The binder covered a largely hydrophobic surface on a bacterial histidine kinase, formed by the face of one helix, the start of another and the neighboring loops, with charged side chains around the rim.

Target sequence: MSAKVILYVEDNEFNRKIVRDLLKRTKYELIEAHDGEAGVATAIEKKPDLILMDIQLPKISGMEAMRRIRSEESMAETPIIAITSFALSGDDVKAKEAGATAYLAKPYSPFDLLKAIRSLLPEA

Starting minibinder, 63 residues in three helices: QYEEFMRAFNIAKELFKNESAKNAFSYVMGYFVDMIADPEAYKGLSEEEVKEKLRKVRKELRQ

In silico complex, binder last:
């Protein structure tokens, strides 16, 4: 298997469907998690090549999820793009401290999302 | 395409003002994913035609 695997952690089914449809046109393979706890478990079990982490998640936040993922030595270098809702002050700093590689604030276009993914995980 | 994205987003916020901005964002994202798949159908749309496309996305996402 040479396909690059992306984990998308997002509780909103609309957003998951949209990203799924967007990535259908790429060579990336998508796996999904519906909350922060499932995101951590899936990241550790499946070891995706890149993680899209929505920060506003039920139960544990995306910030806490990233901290837990980064506590695994095998996940230290995995690119994580933190996706935030509507750019609250300091979210980029908090995301970086929690272990994000990059930060993407809503509203963003599908082109912005693809560009961020490709910059960190070139399509083969 | 950023300028077109923000125009559609502002239209969606007004059209769906009784919903959250998160929902309006989702509808605009879906609108642009559909446009990527069929760009000829999205050429030269009036504001009312953009609204129709956004309503269709909303309906599809909520089914």
């Amino acid at each position: 298997m040479s396909a690059k695997v992306i984990l998308y952690v997002e509780d909103n089914e609309f957003n998951r469907k949209i990203v799924r449809d967007l990535l259908k046109r790429t060579k990336y393979e998508l796996i999904e998690a519906h909350d922060g706890e499932a995101g951590v478990a899936t990241a550790i079990e499946k070891k995706p090549d890149l993680i899209l982490m929505d920060i506003q998640l039920p139960k544990i936040s995306g910030m806490e999820a990233m901290r837990r993922i980064r506590s695994e030595e095998s996940m230290a270098e995995t690119p994580i793009i933190a996706i935030t809702s509507f750019a609250l002050s300091g979210d980029d700093v908090k995301a970086k401290e929690a272990g994000a590689t990059a930060y993407l604030a809503k509203p963003y276009s599908p082109f912005d999302l693809l560009k961020a993914i490709r910059s960190l995980l070139p399509e083969a | 395409q950023y300028e077109e994205f923000m125009r559609a987003f502002n239209i969606a916020k007004e059209l769906f003002k009784n919903e959250s901005a998160k929902n309006a964002f989702s509808y605009v994202m879906g609108y642009f994913v559909d446009m990527i798949a069929d760009p000829e159908a999205y050429k030269g749309l009036s504001e009312e035609e953009v609204k129709e496309k956004l309503r269709k996305v909303r309906k599809e996402l909520r089914q």

The binder's second helix lay across target Phe14, Ile18, Leu22 and Pro110. Its first helix covered the target loop around Pro107, and its third reached target Phe14 and Lys17. All structures and binding effects here were computed, not measured.

## Mutant 1: Y27E and M29E

Together, Y27E and M29E were predicted to weaken binding severely relative to the starting design, our first reference. Binder Tyr27 had rested against target Phe14, and binder Met29 among target Ile18, Tyr108, Ser109 and Pro110. The mutant could not be placed reliably, plausibly because burying carboxylates on that surface is costly.

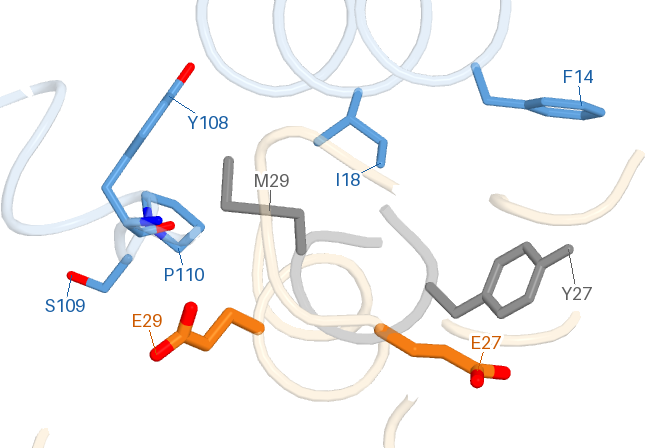
Y27E and M29E, with old side chains in gray, new ones in orange, and target Phe14, Ile18, Tyr108, Ser109 and Pro110 in blue. Dashes in these pictures mark polar contacts in a single prediction; some don't hold up in repeat predictions, and the text doesn't count them.

## Mutant 2: F9K and K22Y

F9K with K22Y deserved a look because it sharply impaired predicted binding. Binder Phe9 had touched target Phe86 and Pro107, while binder Lys22 sat by target Asn12 and Lys106. No dependable complex emerged, so either the new charge or the bulky ring could have been responsible.

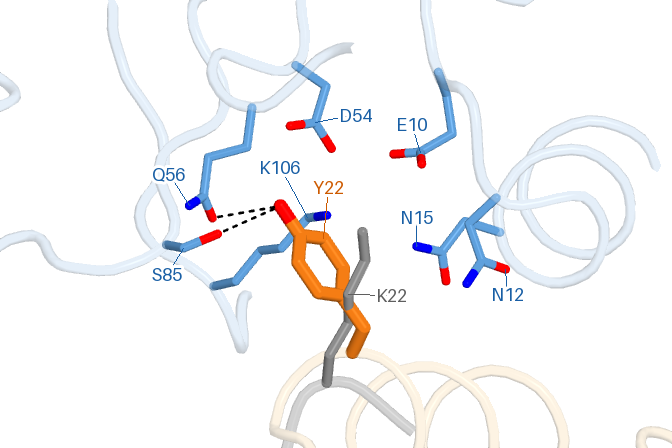
K22Y amid target Glu10, Asn12, Asn15 and Lys106.

## Mutant 3: Y27M and V33F

As for Y27M with V33F, the binder ended up binding worse in the prediction, with its position uncertain. Binder Val33 had fitted against target Asp21, Leu22 and Pro110, where phenylalanine may be too large, though losing the aromatic partner of target Phe14 could also have mattered.

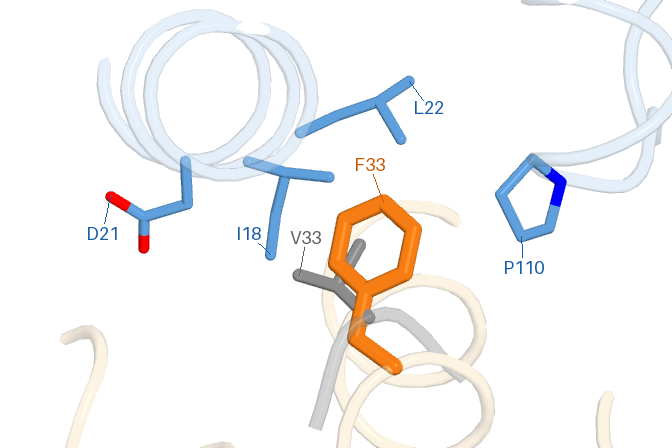
V33F with target Ile18, Asp21, Leu22 and Pro110.

## Mutant 4: F25D and E40D

When the binder took on F25D and E40D, its predicted engagement was preserved. Binder Phe25 had lain along target Lys106, Pro107 and Tyr108, whereas aspartate found no lasting partner. Binder position 40 had none before or after. The contacts did not explain why losing the ring cost so little.

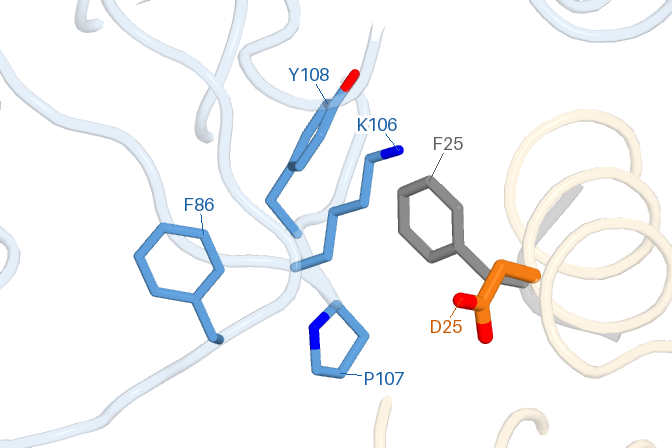
F25D beside target Phe86, Lys106, Pro107 and Tyr108.

## Mutant 5: F9M

The F9M mutant performed on par with the reference in modelled binding. Methionine gave up the ring's contacts with target Phe86 and Pro107, suggesting that these were dispensable.

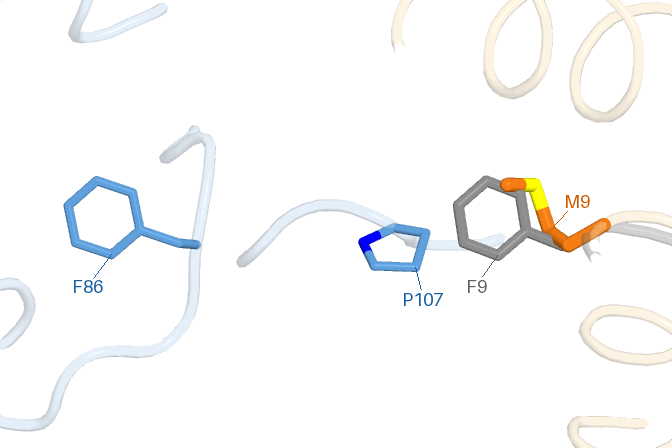
F9M near target Phe86 and Pro107.

## Mutant 6: M6I and A37L

M6I with A37L was probably a neutral change for predicted binding. Binder Ile6 only grazed target Pro107, which methionine had pressed against, while binder Leu37 settled onto target Arg25, which alanine had scarcely reached. The two effects may have cancelled, or both been minor.

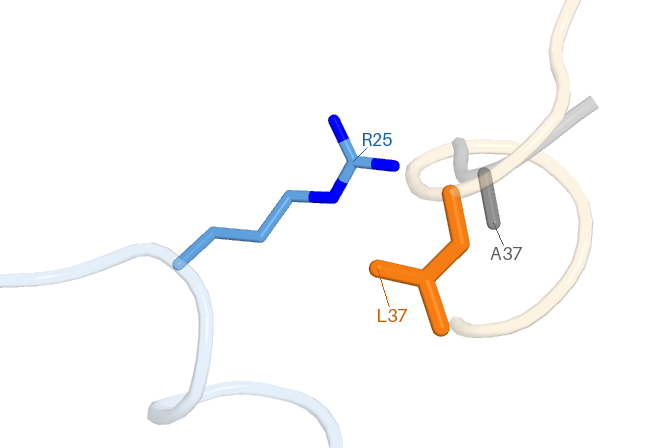
A37L next to target Arg25.

## Mutant 7: M29Y and L61I

In the calculations, M29Y with L61I weakened binding and left no trustworthy arrangement. Binder Met29 had reached between target Ile18 and Pro110, and binder Leu61 had covered target Phe14, Lys17 and Ile18. A rigid ring or a beta-branched chain may have fitted these sites poorly.

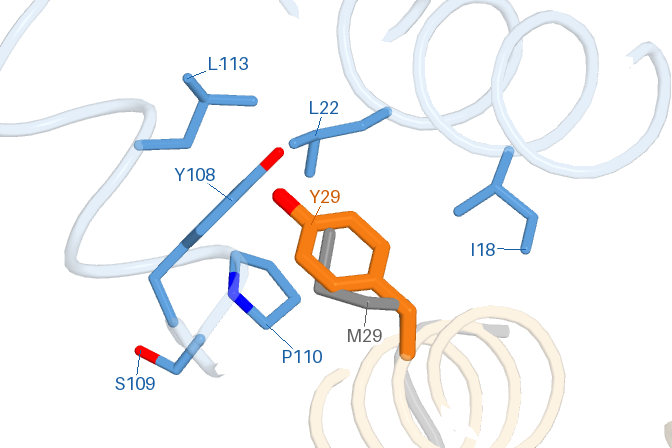
M29Y among target Ile18, Leu22, Tyr108 and Pro110.

## Mutant 8: M6Y and I36K

M6Y with I36K was worth noting because it impaired modelled binding. Binder Met6 and Ile36 had met target Pro107 and Phe111, respectively. The mutant's placement was uncertain, but tyrosine may have crowded the proline, or lysine spoiled a hydrophobic contact.

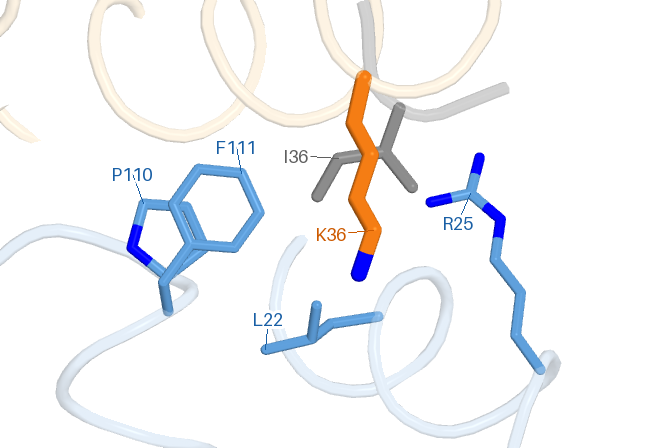
I36K with target Leu22, Arg25, Pro110 and Phe111.

## Mutant 9: V33G and E52R

With V33G and E52R, predicted binding ended up worse, and the complex was poorly defined. Glycine removed the side chain that had sat against target Asp21, Leu22 and Pro110, and it also tends to destabilize helices. Binder Glu52 had made no persistent contact, so V33G was the likelier cause, though it was not tested alone.

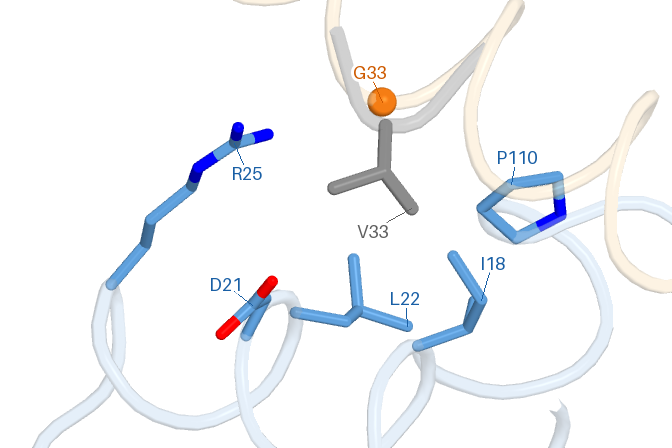
V33G opposite target Ile18, Asp21, Leu22 and Pro110.

## Mutant 10: Y27G and G30V

Once the binder carried Y27G and G30V, its engagement was expected to suffer, and no convincing docking remained. The first swap stripped a ring away from target Phe14. The second added bulk where binder Gly30 had just brushed target Ile18, perhaps holding the helices apart.

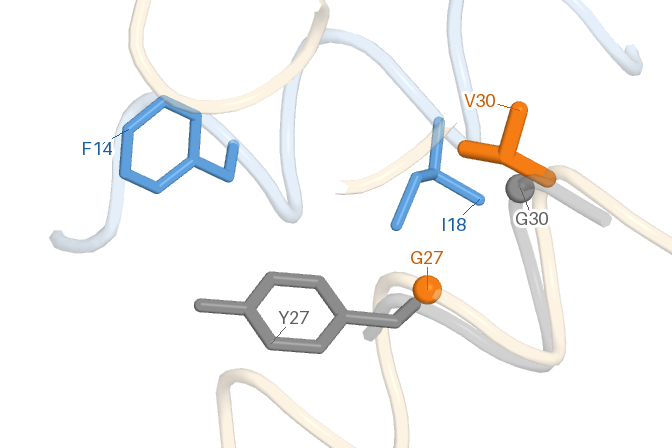
Y27G and G30V facing target Phe14 and Ile18.

## Mutant 11: A21P and R62K

The mutant with A21P and R62K roughly matched the reference in predicted binding. Binder Pro21 lost alanine's contact with target Phe86, while binder Lys62 leaned on target Phe14 as arginine had, presumably through a similar aliphatic stem.

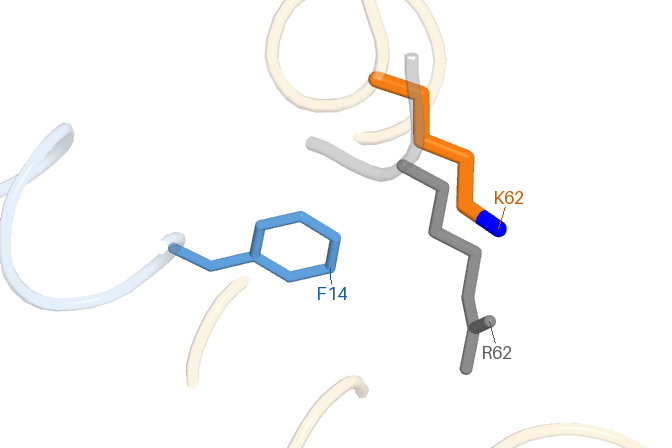
R62K beside target Phe14.

## Mutant 12: Q1H and F32M

Q1H with F32M read as probably neutral in the prediction. Binder His1 and Met32 both picked up target Phe111, and the methionine kept phenylalanine's contact with target Pro110. Binder Phe5 lost its hold on that proline, possibly offsetting any gain.

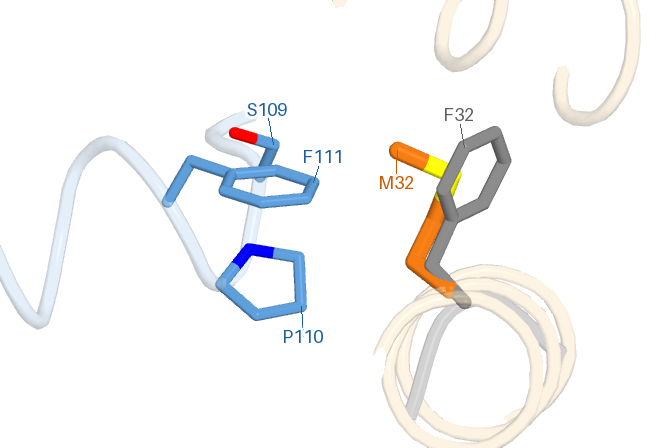
F32M with target Ser109, Pro110 and Phe111.

## Mutant 13: A37L and E60D

A37L with E60D was predicted to leave binding essentially unchanged. Binder Leu37 again reached target Arg25, and the shorter binder Asp60 lost a glancing contact with target Lys17. Extra packing on this arginine seemed to offer little.

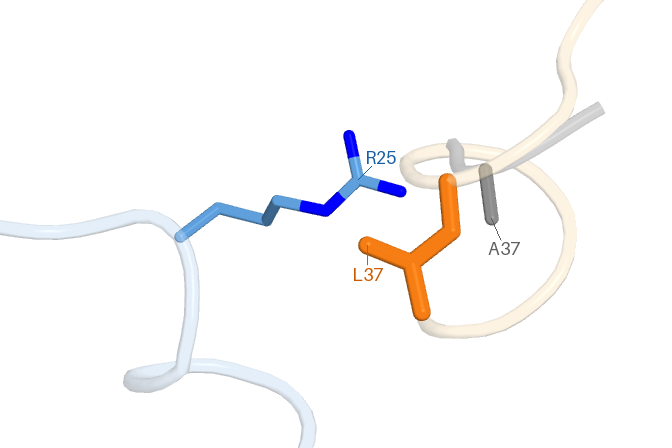
A37L alongside target Arg25.

## Mutant 14: K22E

K22E merited a look because it improved predicted binding, and it became the reference. Binder Lys22 had touched target Asn12 while holding its positive charge near target Lys106. Glutamate instead formed a salt bridge with that lysine and a hydrogen bond to target Asn15. Turning repulsion into attraction apparently outweighed the closeness of another acid, target Glu10.

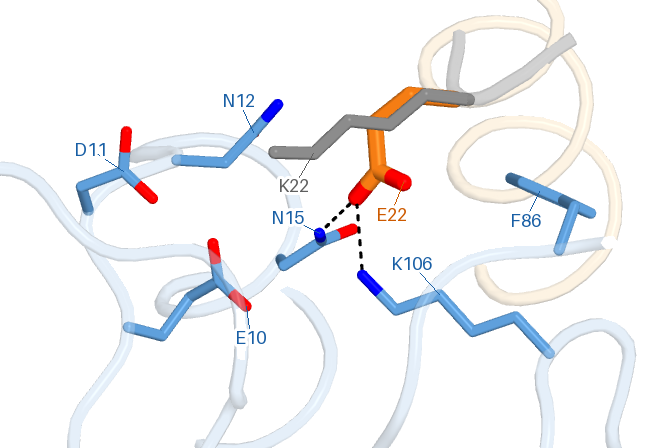
K22E amid target Glu10, Asn12, Asn15 and Lys106.

## Mutant 15: Q1H and A21L

As for Q1H and A21L, added on top of K22E, the binder ended up with better predicted binding, and both were carried forward. In the reference, binder Gln1 already touched target Phe111 and binder Ala21 touched target Phe86, and the new residues kept those partners. Leucine may have covered its aromatic neighbor more fully, but neither swap was isolated.

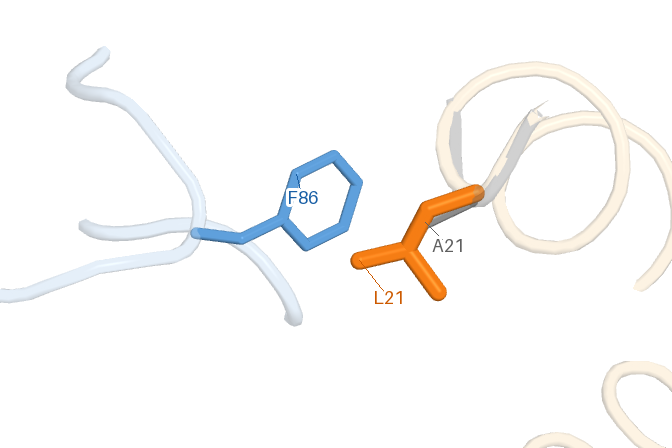
A21L next to target Phe86.

## Mutant 16: V28A and F32M

When the binder took on V28A and F32M, its modelled engagement was enhanced, making this the reference. Binder position 28 had no stable target contact either way, and binder Met32 met target Pro110 and Phe111 just as phenylalanine had. Binder Phe5 slipped off target Pro110. These contacts did not explain the gain, and F32M had earlier been part of a neutral pair.

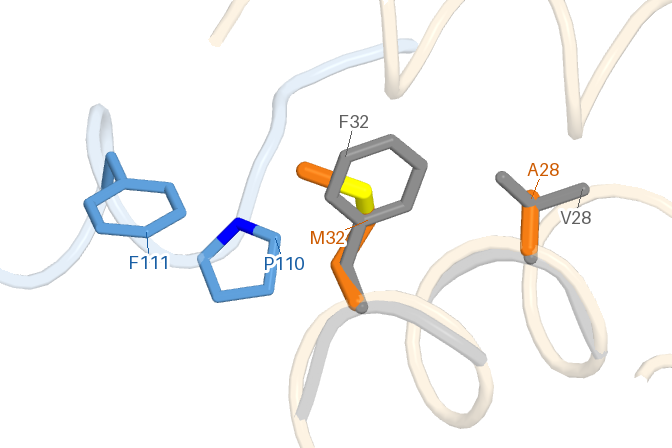
V28A and F32M with target Pro110 and Phe111.

## Mutant 17: S26M and A37D

The mutant with S26M and A37D performed far worse than the reference in predicted binding. Binder Met26 lay against target Phe14, Asn15 and Ile18 but lacked serine's hydrogen bond to the asparagine. Binder Tyr27 also left target Phe14, and binder Leu61 lost its packing and backbone hydrogen bond with target Lys17. Methionine may have wedged the surfaces apart, although binder Asp37 could not be cleared, despite its new salt bridge with target Arg25.

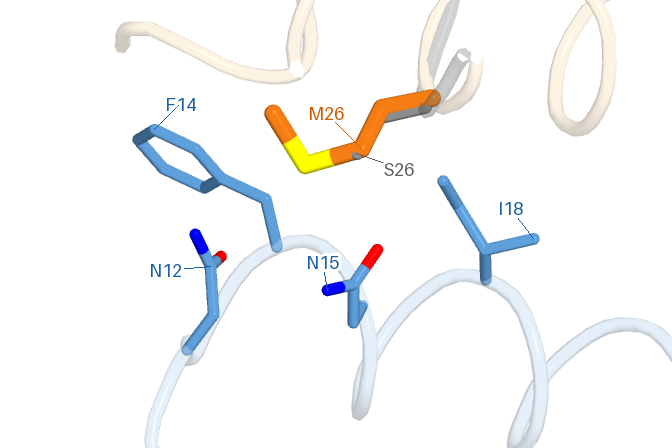
S26M among target Asn12, Phe14, Asn15 and Ile18.

## What the target favored

The best design was mutant 16, carrying Q1H, A21L, K22E, V28A and F32M, and it was predicted to bind far better than the start.

Its sequence: HYEEFMRAFNIAKELFKNESLENAFSYAMGYMVDMIADPEAYKGLSEEEVKEKLRKVRKELRQ

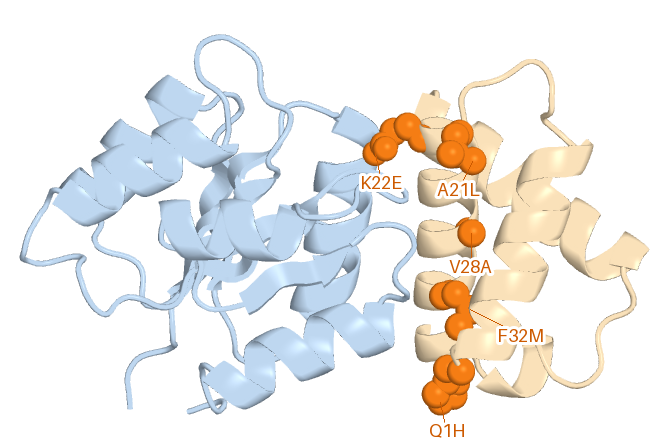
The whole final complex, with the target in pale blue, the binder in pale orange and side chains that differ from the start as orange spheres.

The predictions favored a closely fitted hydrophobic face on the binder's second helix: flexible Met29 and compact Val33 in the middle, aromatic Tyr27 against target Phe14, and Ile36 against target Phe111, backed by binder Leu61 from the third helix. They also favored the pairs that put leucine at binder position 21 and methionine at 32. All of this came from double swaps, so individual contributions remained inferences.

The clearest preference was for an acid at binder position 22, facing target Lys106. A small hydrogen-bonding residue at binder position 26 also appeared to suit target Asn15. Binder positions 9, 25 and 37 tolerated some change. The predictions argued against charges at binder positions 27, 29 and 36, glycine at 27 or 33, and added bulk at 26, 29, 30 and 33.